# A nanobody against a HicB family antitoxin

Our starting design was a nanobody of 113 residues, and its target was a type II toxin-antitoxin system HicB family antitoxin from Lactobacillus, possibly just one domain of it. How did the two sit together? The model could not say, as it found no placement it could trust. Every structure and every verdict on binding here was computed, and none was measured.

The target sequence: MKSLTYKGYQGNIEEKQDFFFGHVLGLQNTIISYEGRNLKELEKDFRAGIDDYLENCRLQQVEPEKAKYWAQ

The starting nanobody: DVQLQASGGGSVQAGGSLRLSCVASQNILGMYNIGWYRQVPGSQRERVALIRFGGTYYAGSVEGRFTISRDNAKNSIYLQMNNLKPEDSAVYYCRALAEGLYWGQGTQVTVSS

Structure prediction before any mutation:
Amino acid sequence: MKSLTYKGYQGNIEEKQDFFFGHVLGLQNTIISYEGRNLKELEKDFRAGIDDYLENCRLQQVEPEKAKYWAQ
Amino acid sequence: DVQLQASGGGSVQAGGSLRLSCVASQNILGMYNIGWYRQVPGSQRERVALIRFGGTYYAGSVEGRFTISRDNAKNSIYLQMNNLKPEDSAVYYCRALAEGLYWGQGTQVTVSS
């Protein structure tokens, strides 16, 4: 699996030692990071990070940042 | 470049408390995802606590006992650990994530029964 996609966001996958991690690509002002001990946990954390971000935006009544490639 | 240094570890008996500190070498205002992680030798690092988008999140094993916070005036991030258990013994690390990973050097926490 080379990248992750969820609700229009794309994230990378990096592996180091005993864990996987990454961050959502194309955002300039927002950092959504995730990690897991395996790819299944990584994908769960990726989705959770995006859901947490979107819920925070809703509660703060702000529009979520779109990734650069959306704005192109 | 951000350097992080975790400190405040030590030895305590079960039921005790410790407060860990993580001092950043630079302005941390641009860091949005800040967490505390722990690792027992031979095991993978485990996320213990996270500040993400105005919310705080904890591993189930520490929920209700640990509190993550930040102090912008001191460029510092804290982990208050209460009701410590032997299974909390580990090296604790702080992490900041921008477009790259920044890890602090670890601080040892040892909880004896």

Residues are numbered sequentially along each chain, without an antibody scheme. Each trial mutated the running best and was compared with it.

## Around the three CDR loops

Trial 1 was F53E, in the binder's CDR2. Without a reliable pose, we could assign the phenylalanine no partners. The mutation was predicted to impair binding. The glutamate could not be placed either, so contacts offered no explanation.

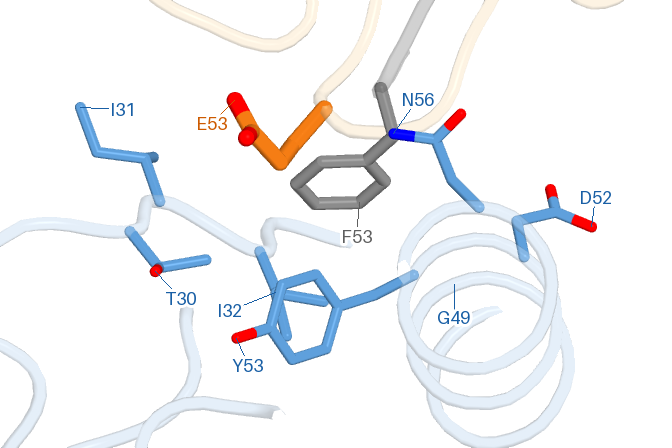
F53E near target I32, D52 and Y53, with the old side chain gray, the new one orange and target residues blue. Here and below, any dashes link polar atoms that lie close in one sampled model; a bond that most other predictions lack is treated as absent in the text.

Trial 2 combined F53P with L97I and E99L in CDR3, all at positions with unknown contacts. This design was less likely to bind, by the model. Its pose remained uncertain, and we could not divide the blame among the three.

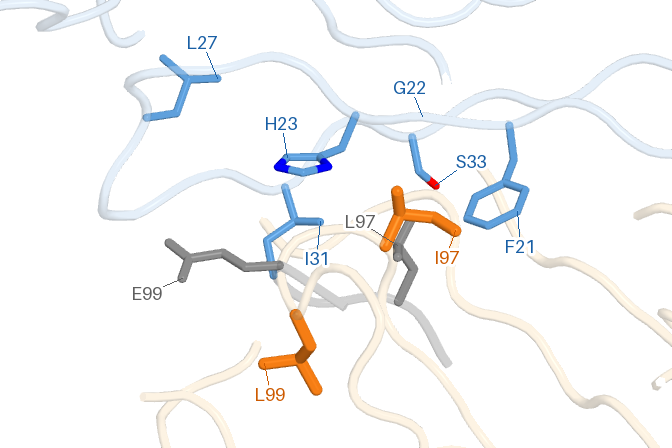
L97I and E99L with target F21, H23, I31 and S33.

Trial 3 moved to CDR1 with N33I, replacing an asparagine whose partners were unresolved. It was predicted to be damaging. Isoleucine gave up a side chain capable of hydrogen bonding, though no dependable pose showed whether that mattered.

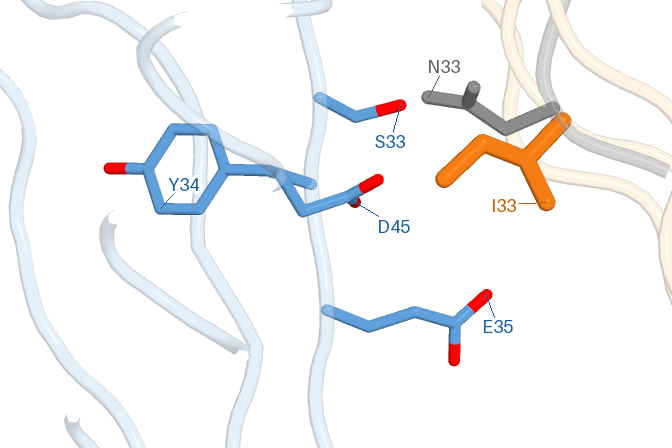
N33I beside target S33, Y34 and E35, with the old binder laid onto the new pose.

In trial 4, Y57G removed a CDR2 tyrosine with no established contacts. The loss was predicted to be tolerated, with about the same outcome as before. The complex stayed ill defined, and we continued from the starting design.

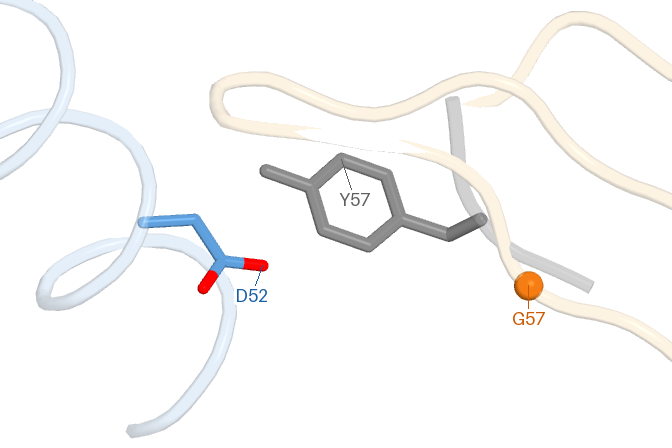
Y57G and target D52.

Trial 5 paired N33F with F53L, again without knowing what the old residues touched. Together they were predicted to impair binding. Adding a ring to CDR1 while taking one from CDR2 produced no credible pose, and the cause stayed unclear.

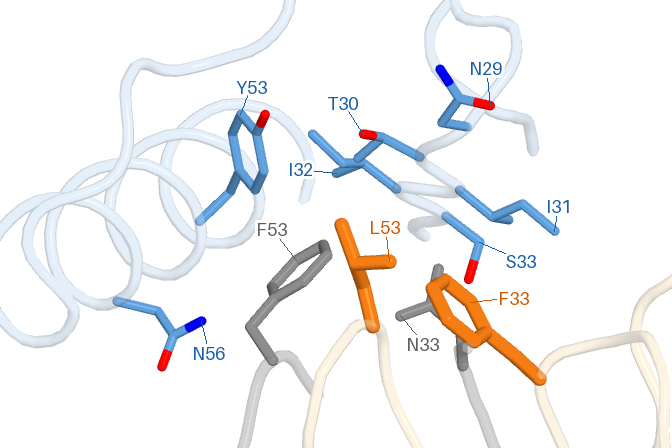
F53L and N33F with target I31, I32, S33 and Y53.

Trial 6 returned to the unplaced tyrosine with Y57L. By the model, the design was about as likely to bind as before, and the mutation was not kept. With the pose still unsettled, this said little about what the tyrosine might do in a docked complex.

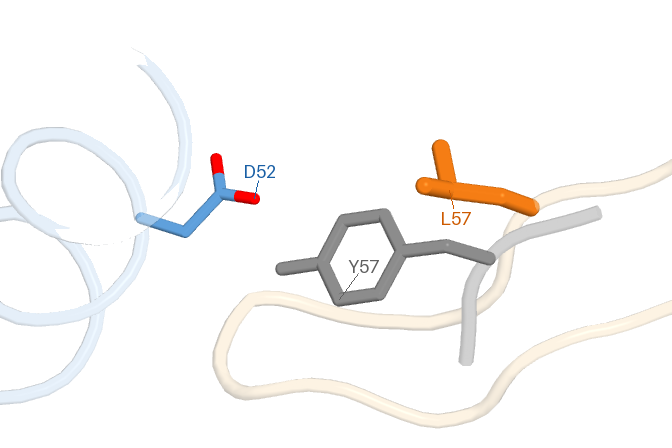
Y57L and target D52.

Trial 7 brought together R52A, F53L and A98M, at positions without assignable partners. The set was predicted to be damaging. It removed a positive charge and a ring from CDR2 and added bulk to CDR3, but no trustworthy structure told us which counted.

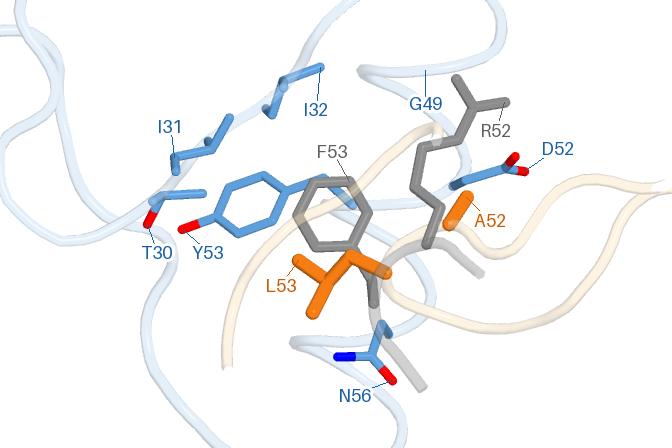
F53L and R52A near target I32, G49, D52 and Y53.

## CDR3 and the target's strands

Trial 8 made two mutations in CDR3, A98G and L101E, where neither old residue had a known contact. The pair was predicted to improve binding and became the running best. Now we had a pose to read. Binder G98 lay lightly against target G22, H23, I31 and S33, while binder E101 rested on target F21. Glycine may have let the loop settle close to the strands, but the two mutations were never tested apart.

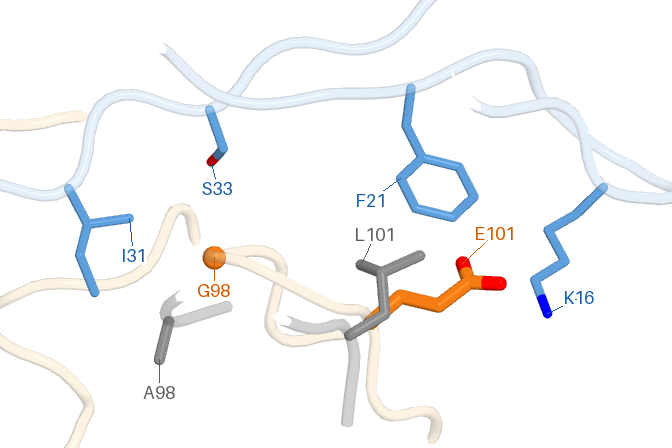
A98G and L101E with target K16, F21, I31 and S33.

## Target helix and loops, facing CDR2 and CDR3

Trial 9 was G55K, at a CDR2 glycine that made no consistent contact. The resulting design was more likely to bind, by the model, and we carried it forward. The lysine formed a salt bridge with D52 on the target's helix, and binder R52 gained a hydrogen bond to the backbone of target S33. A long, positive side chain probably suited this acidic patch, reaching a carboxylate that glycine could not.

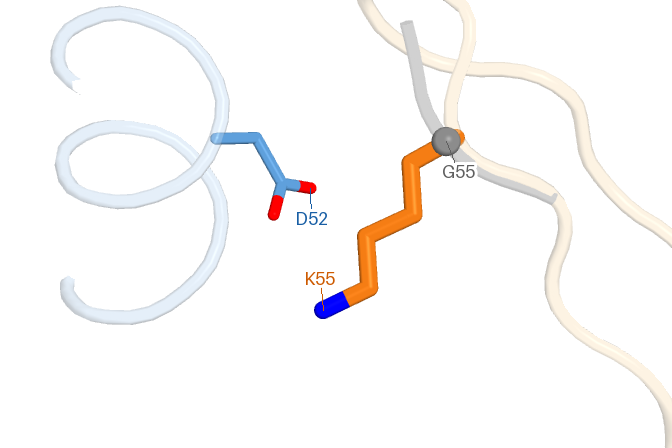
G55K and target D52.

Trial 10 reversed a charge in CDR3 with E99R. The glutamate had leaned on target H23. Predicted binding was essentially unchanged, so the running best stood. The arginine packed against target H23 and I31, made a hydrogen bond to H23 through its own backbone, and bonded to the backbone of target L27 and Q28. Binder N33 also came against target S33. Notice that these extra contacts brought no clear gain, perhaps because ordering a flexible side chain has a cost.

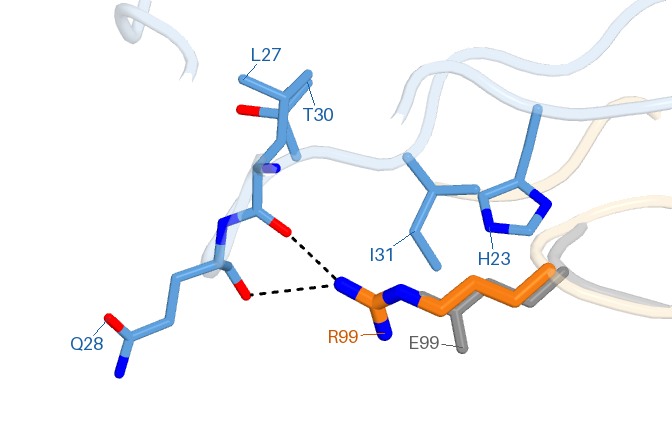
E99R with target H23, L27, Q28 and I31.

Trial 11, G54N, replaced another CDR2 glycine that had no lasting hold on the target. It was predicted to be advantageous and joined the running best. The asparagine only brushed target N56 and L59, while binder N33 gained packing on target S33. Such light contact hardly explained the result, though a less flexible loop may have helped.

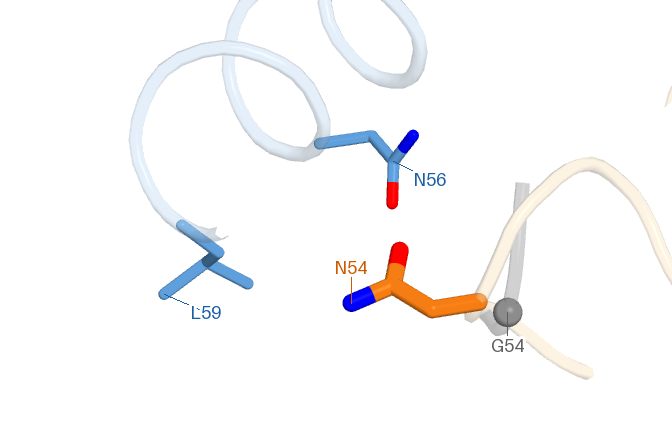
G54N near target N56 and L59.

## Around the target's I31 and I32

Trial 12 combined Y32P, F53H and G98R. Binder Y32 had packed on target I31, binder F53 had nestled among target I32, D52, Y53 and N56, and binder G98 had made a backbone hydrogen bond to target S33. The combination was predicted to impair binding severely. The proline still touched I31 and the arginine kept the backbone bond, but the histidine held only target D52 and Y53, and binder E101 lost target F21. A smaller, more polar ring may have filled the site poorly, although proline's rigidity or arginine's bulk could also have been responsible.

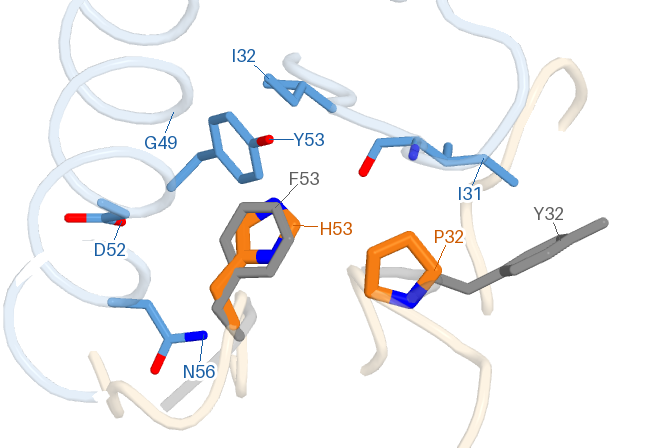
F53H and Y32P with target I31, I32, D52 and Y53.

Trial 13 joined L29V and I34M in CDR1 to E99R. The two CDR1 residues had no regular target contacts, and the glutamate lay against target H23. This design was more likely to bind, by the model, and all three mutations entered the running best. Binder V29 and M34 also stayed clear of the target. Binder R99 packed on target H23 and I31, with hydrogen bonds from its backbone to H23 and to the backbone of target L27. Since E99R alone had been neutral before G54N arrived, the gain may have reflected a reshaped CDR1 or cooperation among the changes.

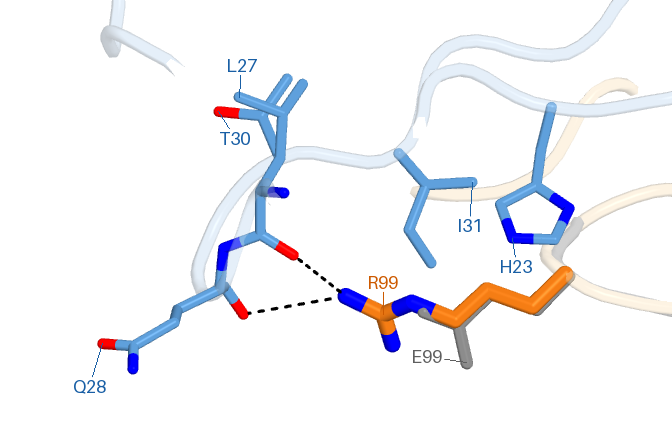
E99R with target H23, L27, T30 and I31.

Trial 14 was M31T, at a CDR1 methionine that just grazed target I31. It was predicted to be tolerated, without benefit, and was left behind. The threonine grazed the same residue, suggesting that this position lay at the rim, where the side chain mattered little.

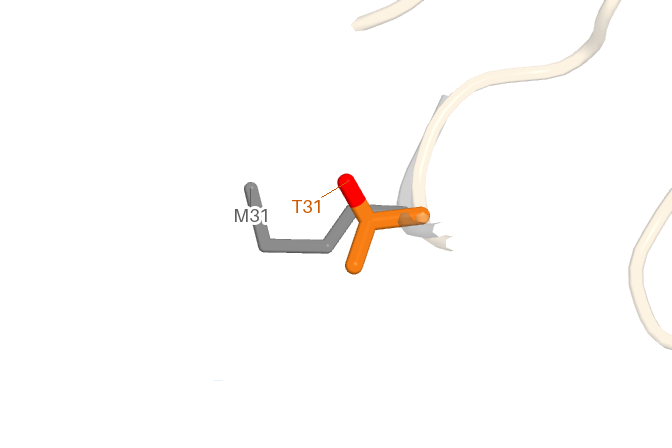
M31T, with no target residue close enough to be drawn.

## Facing the target's S33 and E35

Trial 15 introduced L50P at the base of CDR2, where the leucine had only a faint contact with target E35. By the model, the design was far less likely to bind. The proline made no steady contact, and although binder N33 gained a hydrogen bond to target S33, losses spread across the interface. Binder Y37 no longer packed on target E35, binder R45 lost its salt bridge with target D18, and binder G98 lost its backbone bond to target S33. The leucine probably supported the surrounding binding surface, and proline, lacking a backbone NH, may have distorted the strand there.

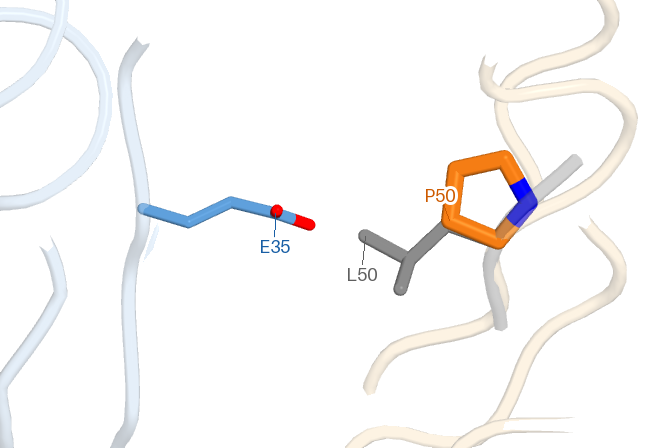
L50P and target E35.

Trial 16 combined L50W, K55Q and L97A. Binder L50 had skimmed target E35, and binder K55 had formed salt bridges with target D52 and E55. Binder L97 had packed on target F21 and S33, with a backbone hydrogen bond to S33. The three together were predicted to be highly damaging. Tryptophan found no stable partner, glutamine touched D52 without the salt bridges, and alanine kept only the backbone bond. Binder N33, Y37 and R45 also lost their respective contacts with target S33, F19 and D18. Lost charge, lost packing and a bulky ring were all plausible causes, and this trial could not separate them.

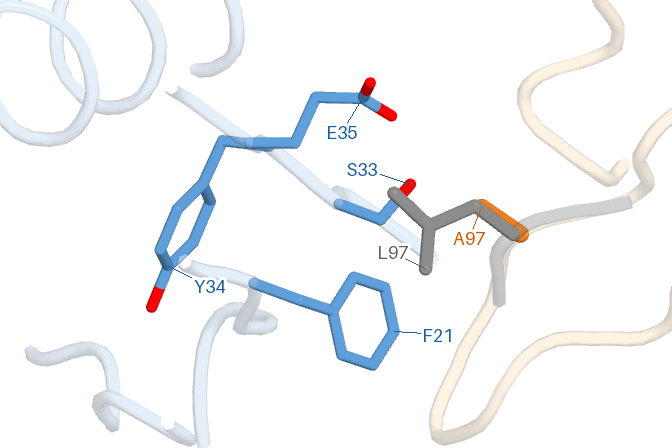
L97A with target F21, S33, Y34 and E35.

## Between the target's loop and helix

Trial 17, F53Y, added a hydroxyl to the binder ring that sat against target I32, D52, Y53 and N56. It was predicted to impair binding and was set aside. The tyrosine made a hydrogen bond to the backbone of target I31 and kept the helix contacts, but lost target I32. Binder M31 gained packing on target I31. Meanwhile, binder Y37 lost its packing on target E35, binder R45 its salt bridge with target D18, and binder R99 its backbone bond to target H23. Satisfying the hydroxyl may have shifted the whole nanobody, costing more than the new bond returned.

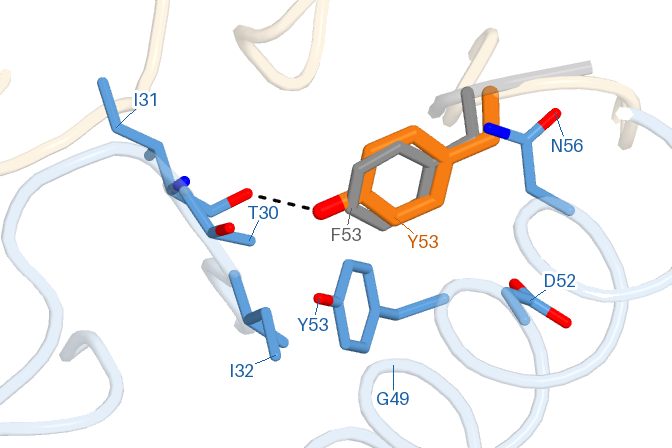
F53Y with target I31, I32, D52, Y53 and N56.

## The whole interface

The overall best came from trial 13 and carried L29V, I34M, G54N, G55K, A98G, E99R and L101E. It was far more likely to bind than the starting design, by the model, and its predicted interface was confident.

Its sequence: DVQLQASGGGSVQAGGSLRLSCVASQNIVGMYNMGWYRQVPGSQRERVALIRFNKTYYAGSVEGRFTISRDNAKNSIYLQMNNLKPEDSAVYYCRALGRGEYWGQGTQVTVSS

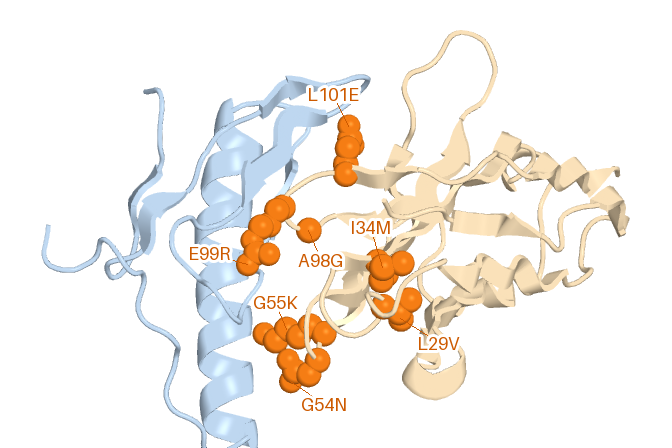
The whole final complex, with the target pale blue, the binder pale orange and side chains that differ from the start as orange spheres.

So what did this target want? The predictions favored positive charge facing its acidic residues. Binder R52 paired with target D45 and D52, and binder K55 with target D52 and E55, while binder Y57 added a hydrogen bond to D52. Binder R47 and R95 paired with target E35, and binder R45 with target D18. Of these, only K55 was shown to help by a mutation made on its own.

Along the strands, the predictions favored close backbone contact surrounded by packing. Target S33 formed hydrogen bonds with binder N33 and R52 and with the backbones of binder L97 and G98. Binder L97 and E101 covered target F21, the binder's aromatic Y37 and W103 covered target F19, and binder Y32 and R99 lay on target I31. At binder position 53 the preference was phenylalanine, as every design that replaced it fared worse. Asparagine was favored over glycine at binder position 54, and glycine at 98 was favored together with glutamate at 101.

The predictions argued against proline at binder position 50, isoleucine at 33 and glutamate or tyrosine at 53. They also disfavored putting tryptophan at 50 while removing the charge at 55 and shrinking 97. Above all, they gave no reason to accept a new hydrogen bond at the price of established packing and salt bridges.